The surface this binder covers combines exposed strands, a neighbouring helix and nearby loops on a YggS family pyridoxal phosphate-dependent enzyme from Pseudomonadota. The starting design, a 64-residue minibinder, lays its first helix and a short strand across it. All structures and binding effects described here are predicted by computation, and none has been measured in a laboratory.

Target sequence: MSTLGHRNFAENKIQEAVNKINQLTDITDLCWHFIGSIQSNKCRDIAHHFDWVHSVDRIKIARRLSEMRPLDRAPLNVLLQVNLQGENTKSGVDPATLENLAREVAGFPNIQLRGLMAIPEPEHAFDVQRQIFGALRTMQSLLNKKGFDLDVLSMGMTGDMRAAIAEGATHVRVGTAIFGPRAYPDTSPAR

Starting binder: MIDKLVKGILNALKGLKKDGIIGDEEFIFPLEPKILKETFEEGRNKMPDPEYKKEIKKYIDELF

Structure prediction before any mutation:
Amino acid sequence: MSTLGHRNFAENKIQEAVNKINQLTDITDLCWHFIGSIQSNKCRDIAHHFDWVHSVDRIKIARRLSEMRPLDRAPLNVLLQVNLQGENTKSGVDPATLENLAREVAGFPNIQLRGLMAIPEPEHAFDVQRQIFGALRTMQSLLNKKGFDLDVLSMGMTGDMRAAIAEGATHVRVGTAIFGPRAYPDTSPAR
Amino acid sequence: MIDKLVKGILNALKGLKKDGIIGDEEFIFPLEPKILKETFEEGRNKMPDPEYKKEIKKYIDELF
Repeated sequence: MSTLGHRNFAENKIQEAVNKINQLTDITDLCWHFIGSIQSNKCRDIAHHFDWVHSVDRIKIARRLSEMRPLDRAPLNVLLQVNLQGENTKSGVDPATLENLAREVAGFPNIQLRGLMAIPEPEHAFDVQRQIFGALRTMQSLLNKKGFDLDVLSMGMTGDMRAAIAEGATHVRVGTAIFGPRAYPDTSPAR
Repeated sequence: MIDKLVKGILNALKGLKKDGIIGDEEFIFPLEPKILKETFEEGRNKMPDPEYKKEIKKYIDELF
């Protein structure tokens, strides 16, 4: 595998992420993806430090990111996180209101709507995994029929990325904690 | 092709961690457009429902 895969870091906690980004500023080809829940008071740090935000699920967050994105940086790439599986899920826009959110977000300056993201509840059955990921793909296709130009589906993690890729995922997420220790002595993996 | 791609991604990251280049990290893997077309067609072909295949082919044509 080339080095390209390890250049796209995913972070879900803004303060730890900002510290890491600041420590790694000498590496200029890194690309930072925020994948965690977005609190309104954290939007400035997200808009200042990240290249991608996968987890936009409401107009207020998108507006704050738009307002806070420095004009001397490229527009922030944003994905809308969709709640595919039910009202008790903590994050994600309801599919019924997805088009309204997409329309509002597409109109904001300094951010660029690129597509959709979902983290569905774990499913054991491959064909059920495929149905769930296929629903997200279908939602994006329907938006594009209405004039959007969405080209990113962020879906799939280690346990279900085969199903996500089969349904058209363009971006998958992998954590390396599961791979045992580094070559350096006595490094214990975190979970 | 999908199985091979998944194994390749996981093996590459496992190797980088073994070599001490990365630690416990989260990564986003963007898939190359040509690979996306091939893997999506593979997934479509494994679902023999004719209406589903037709929908997926339209989706692939819209992406590429």

Each round mutates the template, the best binder so far, and is compared with it. Mutations always refer to binder residues.

## Round 1

Q: What does L10→F/E25→I do in the first helix and the loop after it?

A: The pair is predicted to be damaging. In the template, L10 rests against the target's T158, V174 and F179, while E25 touches F9 and hydrogen-bonds to T176 through its backbone. The variant has no reliable placement, so neither mutation can be singled out. The template stays.

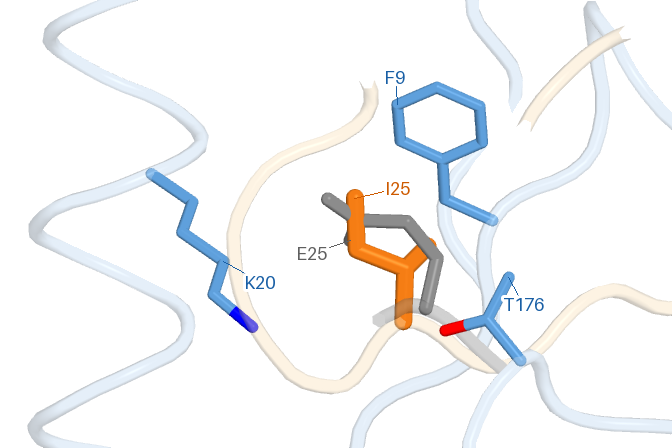
E25→I beside target F9, K20 and T176, with the old side chain gray, the new one orange and target residues blue. The close-ups each come from a single predicted structure, whose polar contacts are dashed; the discussion ignores those that don't recur across predictions.

## Round 2

Q: How does F27→Y/L31→K fare, in and just after the binder's strand?

A: It is predicted to be highly damaging and is dropped. F27 lies against the target's H6, F9 and T176, and L31 against I165 and T170. The variant cannot be positioned with confidence, but putting a hydroxyl and a charge into largely nonpolar contacts is a plausible cost.

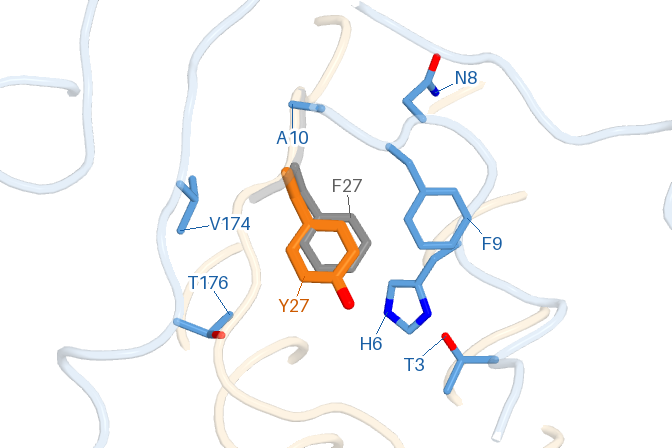
F27→Y with target H6, F9, V174 and T176.

## Round 3

Q: What follows from K17→R/F29→W, in the first helix and the strand?

A: These are predicted to be tolerated, with no real gain. R17 keeps lysine's hydrogen bond to the target's G180 backbone, loses the one to T176 and sits near the like-charged R182. W29 retains its backbone pairing with target V172 and adds contact with H6 and V174. Gains and losses may cancel, and the template is unchanged.

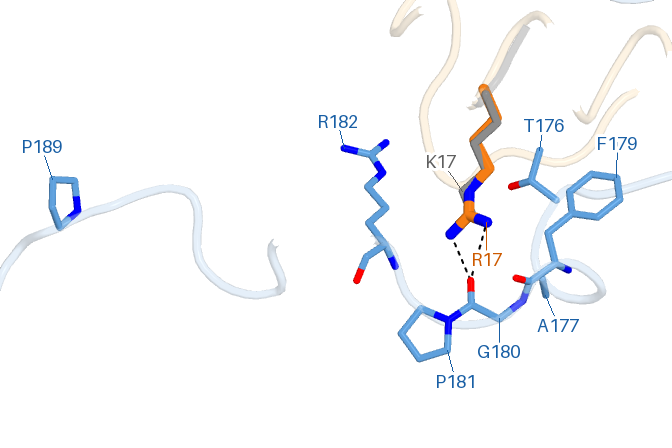
K17→R with target T176, F179, G180 and R182.

## Round 4

Q: What is the effect of L36→T/Y52→F in the second and third helices?

A: The prediction is damaging, so neither is kept. L36 contacts the target's T170, and Y52 hydrogen-bonds to E167. Threonine offers less nonpolar surface and phenylalanine lacks the hydroxyl for that bond, though the variant's placement is too uncertain to confirm either explanation.

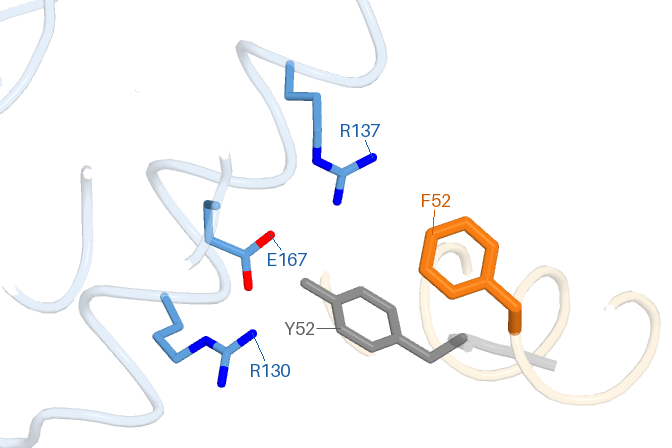
Y52→F, overlaid on the template's pose, with target R130, R137 and E167.

## Round 5

Q: How does the binder respond to K18→E/I56→L?

A: This combination is predicted to be advantageous and becomes the template. Position 18 only grazes the target's A183, before and after. In the third helix, L56 reaches target R137, whereas isoleucine had no lasting contact. That may help, but its share cannot be separated from the charge reversal at 18.

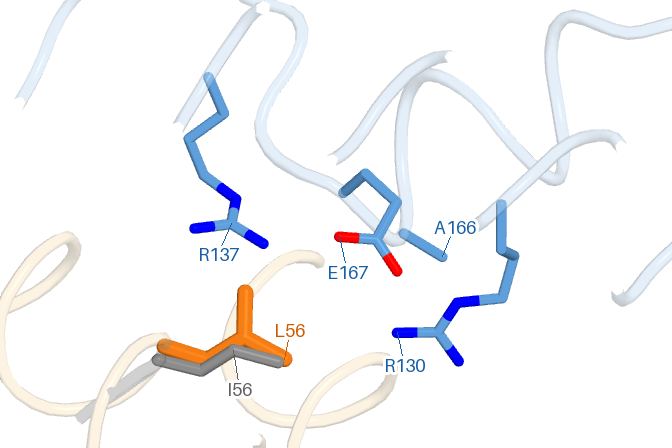
I56→L with target R130, R137, A166 and E167.

## Round 6

Q: What comes of M1→E/I21→V, at the binder's tip and in the loop before its strand?

A: Predicted to be advantageous, both are carried forward. Position 1 stays clear of the target, and V21 merely brushes T3. The binder shifts, however: L31 gains target V172 and K17 trades packing on T176 for G180, while L10 leaves T158 and V174. The mutated residues' own contacts do not explain the gain.

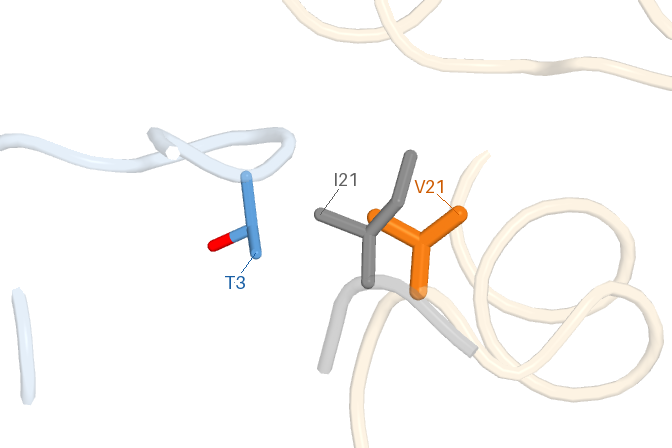
I21→V near target T3.

## Round 7

Q: What happens with L10→I/F40→V in the first two helices?

A: The result is predicted to be severely damaging. L10 now touches the target's M161 and F179, and isoleucine keeps only F179. Position 40 has no stable target contact in either form, so shrinking it may instead disturb the binder's own packing. Both are discarded.

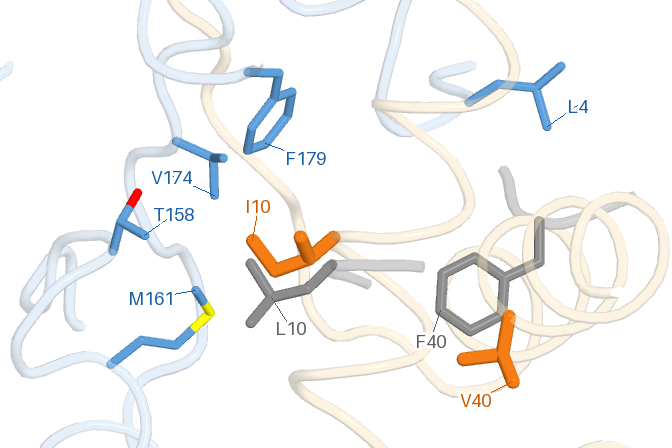
L10→I/F40→V with target T158, M161, V174 and F179.

## Round 8

Q: How does I2→W/V6→I play out early in the first helix?

A: It too is predicted to be strongly damaging, and the template stands. I2 fits against R162, I165 and A166 of the target's helix, but tryptophan retains only I165. I6 keeps valine's contacts with M161 and R162 and adds I165. The larger side chains probably suit this close meeting of helices less well.

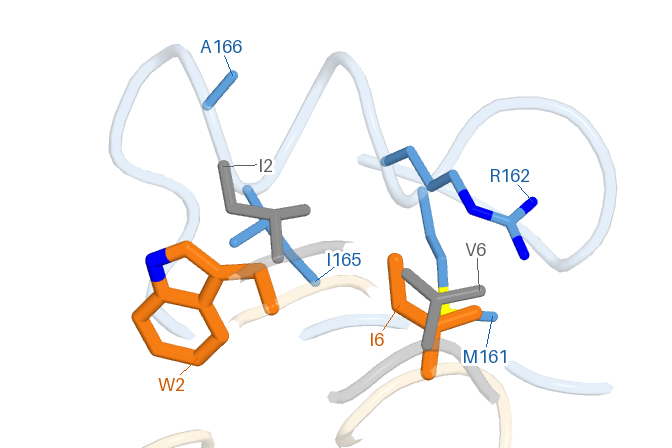
V6→I/I2→W with target M161, R162, I165 and A166.

## Round 9

Q: What does G15→I/V21→I/P30→L do?

A: The trio is predicted to be damaging and is set aside. Neither I15 nor I21 holds a target contact. In the strand, P30 touches the target's N8 and H171, while leucine keeps only H171. The binder's E26 also loses its backbone bond to target A10, suggesting looser strand pairing.

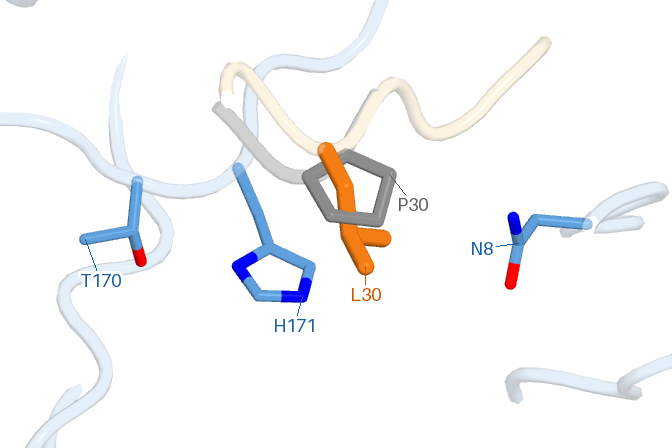
P30→L with target N8, T170 and H171.

## Round 10

Q: Where does K17→Y/E26→F/E42→Q leave the design?

A: About level: the set is predicted to be tolerated, but is not adopted. Y17 exchanges lysine's hydrogen bonds to the target's T176 and F179 backbone for one to G180, and contacts R182. F26 gives up the pairing with target A10 and lies against R173 and G175. Q42, in the second helix, bonds to the backbone of target G5. The new contacts seem only to replace those lost.

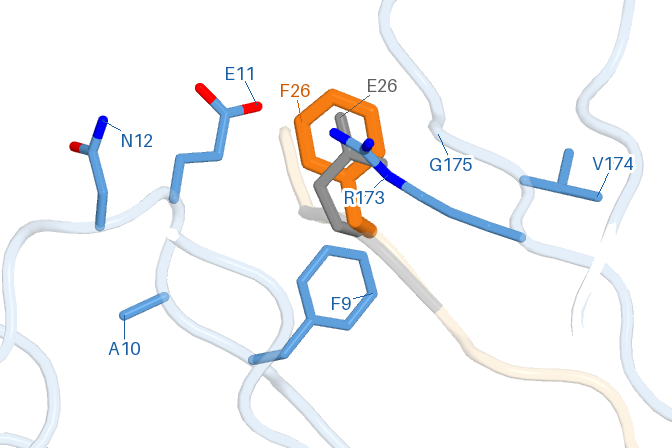
E26→F with target A10, R173 and G175.

## Round 11

Q: What is the outcome of I9→L/L16→V in the first helix?

A: These conservative swaps are predicted to be very damaging. I9 only skims the target's M161, V172 and V174, and L16 skims L4, yet the variant finds no dependable position. Such light contacts do not account for the result; altered branching might upset the helix or its packing. The template remains.

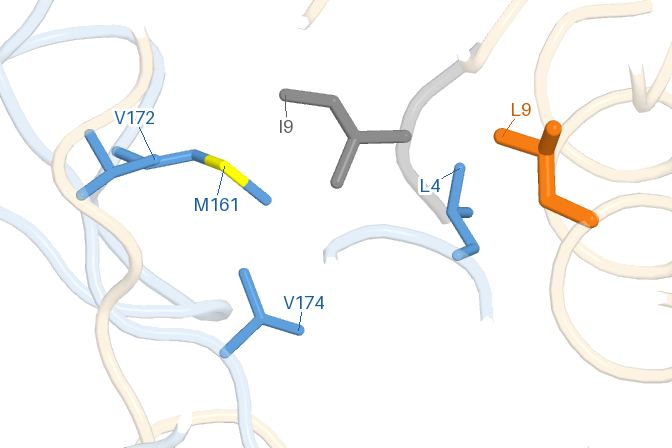
I9→L, overlaid on the template's pose, with target L4, M161, V172 and V174.

## Round 12

Q: How does G8→A/P30→I fare in the first helix and the strand?

A: A heavily damaging effect is predicted, and the pair is dropped. G8 has no persistent target contact, while P30 sits against the target's N8 and H171. The variant's placement is uncertain. Both replacements of P30 accompany a loss, so its ring may set a useful backbone shape, though neither is tested alone.

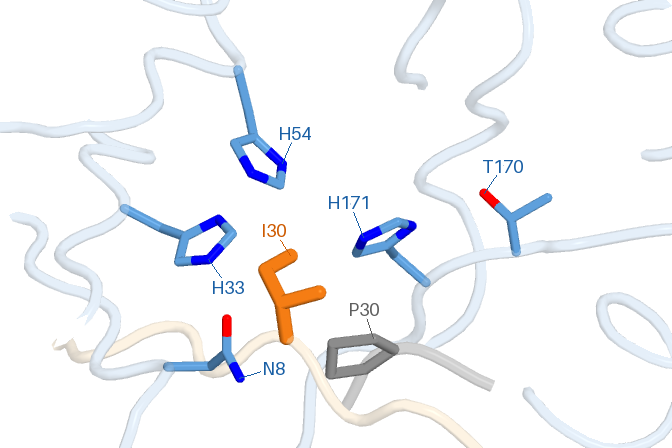
P30→I, overlaid on the template's pose, with target N8, T170 and H171.

## Round 13

Q: What results from E25→D/F27→L/L56→M?

A: Together they are predicted to be highly advantageous, and they form the new template. D25 gives up glutamate's backbone bonds to the target's T176, touches F9 and forms a salt bridge with K20, despite the like-charged E11 nearby. L27 leaves T176 but keeps target F9 and the backbone bond to V174. Position 56 has no steady contact by now, as leucine or methionine.

The binder also shifts. Its D19 forms a salt bridge with target R7, V21 meets L24 and I22 meets F9, while L13 and K14 leave F179. Shorter side chains at 25 and 27 may permit this new seating, but no single mutation can be credited.

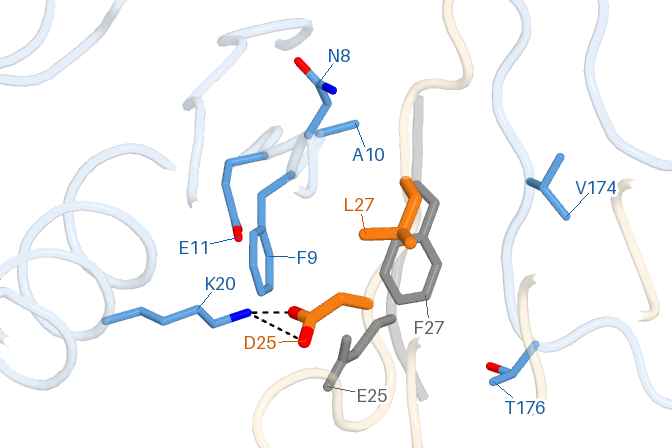
F27→L/E25→D with target F9, E11, K20, V174 and T176.

## Round 14

Q: What does L13→M/V21→A/E42→S do?

A: It is predicted to be damaging and is not retained. M13 adds target V174 to leucine's contact with G175. However, A21 loses valine's hold on the target's nonpolar L24, I27 and L30, and S42 loses glutamate's salt bridge to R7. These losses probably outweigh the added contact and the relief of repulsion from target D29.

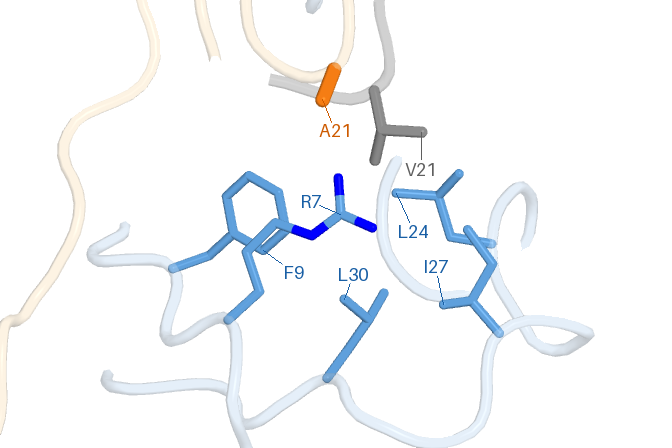
V21→A with target L24, I27 and L30.

## Round 15

Q: How does the first helix take L13→T/L16→Q?

A: The pair is predicted to be severely damaging. T13 touches the target's V174 instead of G175. L16 lies against target R7 and bonds to it through its backbone, whereas Q16 hardly reaches it. The binder moves, losing the D19 salt bridge and V21's contact with target L24. Nonpolar side chains here may hold the helix in place, and the template keeps them.

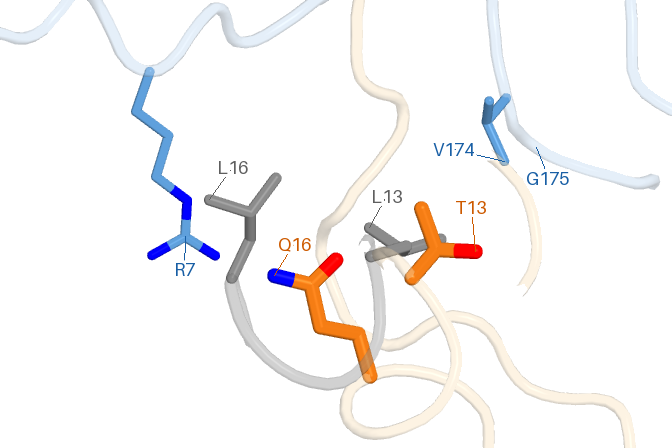
L13→T/L16→Q with target R7, V174 and G175.

## Round 16

Q: What about I9→F/L16→Y in the same helix?

A: These are predicted to be very damaging and are left behind. I9 now nestles against the target's M161 and V174, and L16 against R7. No trustworthy placement emerges for the variant. Since round 11 adds no bulk at these positions and also loses heavily, side-chain shape may matter as well as size.

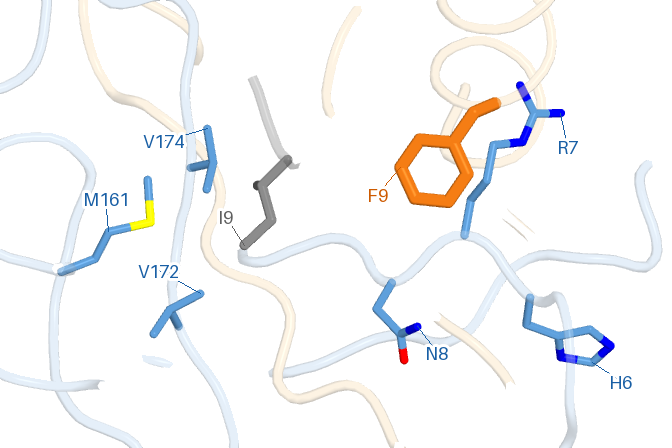
I9→F, overlaid on the template's pose, with target M161, V172 and V174.

## Round 17

Q: What is the effect of V21→I/D25→E in the loop before the strand?

A: The reversions are predicted to be strongly damaging, so the template holds. I21 leaves the target's L24, I27 and L30 and just grazes T3. E25 makes only glancing contacts, without aspartate's salt bridge to target K20. The binder shifts and D19 parts from target R7, suggesting that this seating depends on a short side chain at one or both positions.

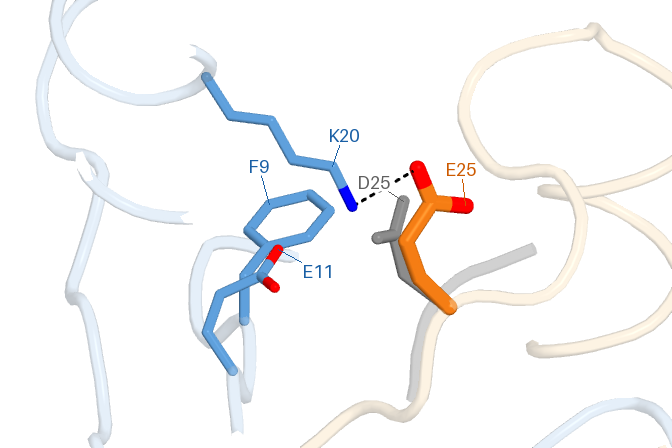
D25→E with target F9, E11 and K20.

## What this target wants

The best design is the round 13 template, predicted to be far better than the start and to have a confidently modelled interface. It carries M1→E/K18→E/I21→V/E25→D/F27→L/I56→M.

Final binder: EIDKLVKGILNALKGLKEDGVIGDDELIFPLEPKILKETFEEGRNKMPDPEYKKEMKKYIDELF

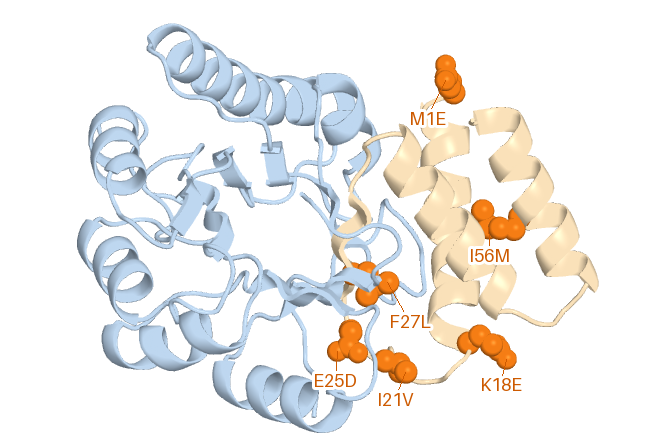
The final complex, with the target pale blue, the binder pale orange and side chains that differ from the start as orange spheres.

The predictions favor a binder strand, residues 26 to 31, whose backbone pairs with the target's N8 and A10 on one side and T170, V172 and V174 on the other. It presents nonpolar side chains: L27 to target F9, I28 to H33, H171 and R173, P30 to N8 and H171, and L31 to I165.

In the binder's first helix, they favor aliphatic residues at 2, 5, 6, 9 and 10 against the target's M161-to-A166 helix, with leucines at 13 and 16 by target G175 and R7. In the following loop, valine at 21 suits the target's L24, I27 and L30. Acidic binder residues meet the target's basic ones: D3 with R162, D19 and E42 with R7, and D25 with K20.

Because the mutations come in groups, the warnings apply to combinations. The predictions disfavor those that put large aromatics at binder positions 2, 9, 10 or 16, polar side chains at 13, 16 or 31, or a replacement for P30. They also disfavor resizing V21 or lengthening D25, and even a swap between leucine and isoleucine deserves caution at 9 and 10.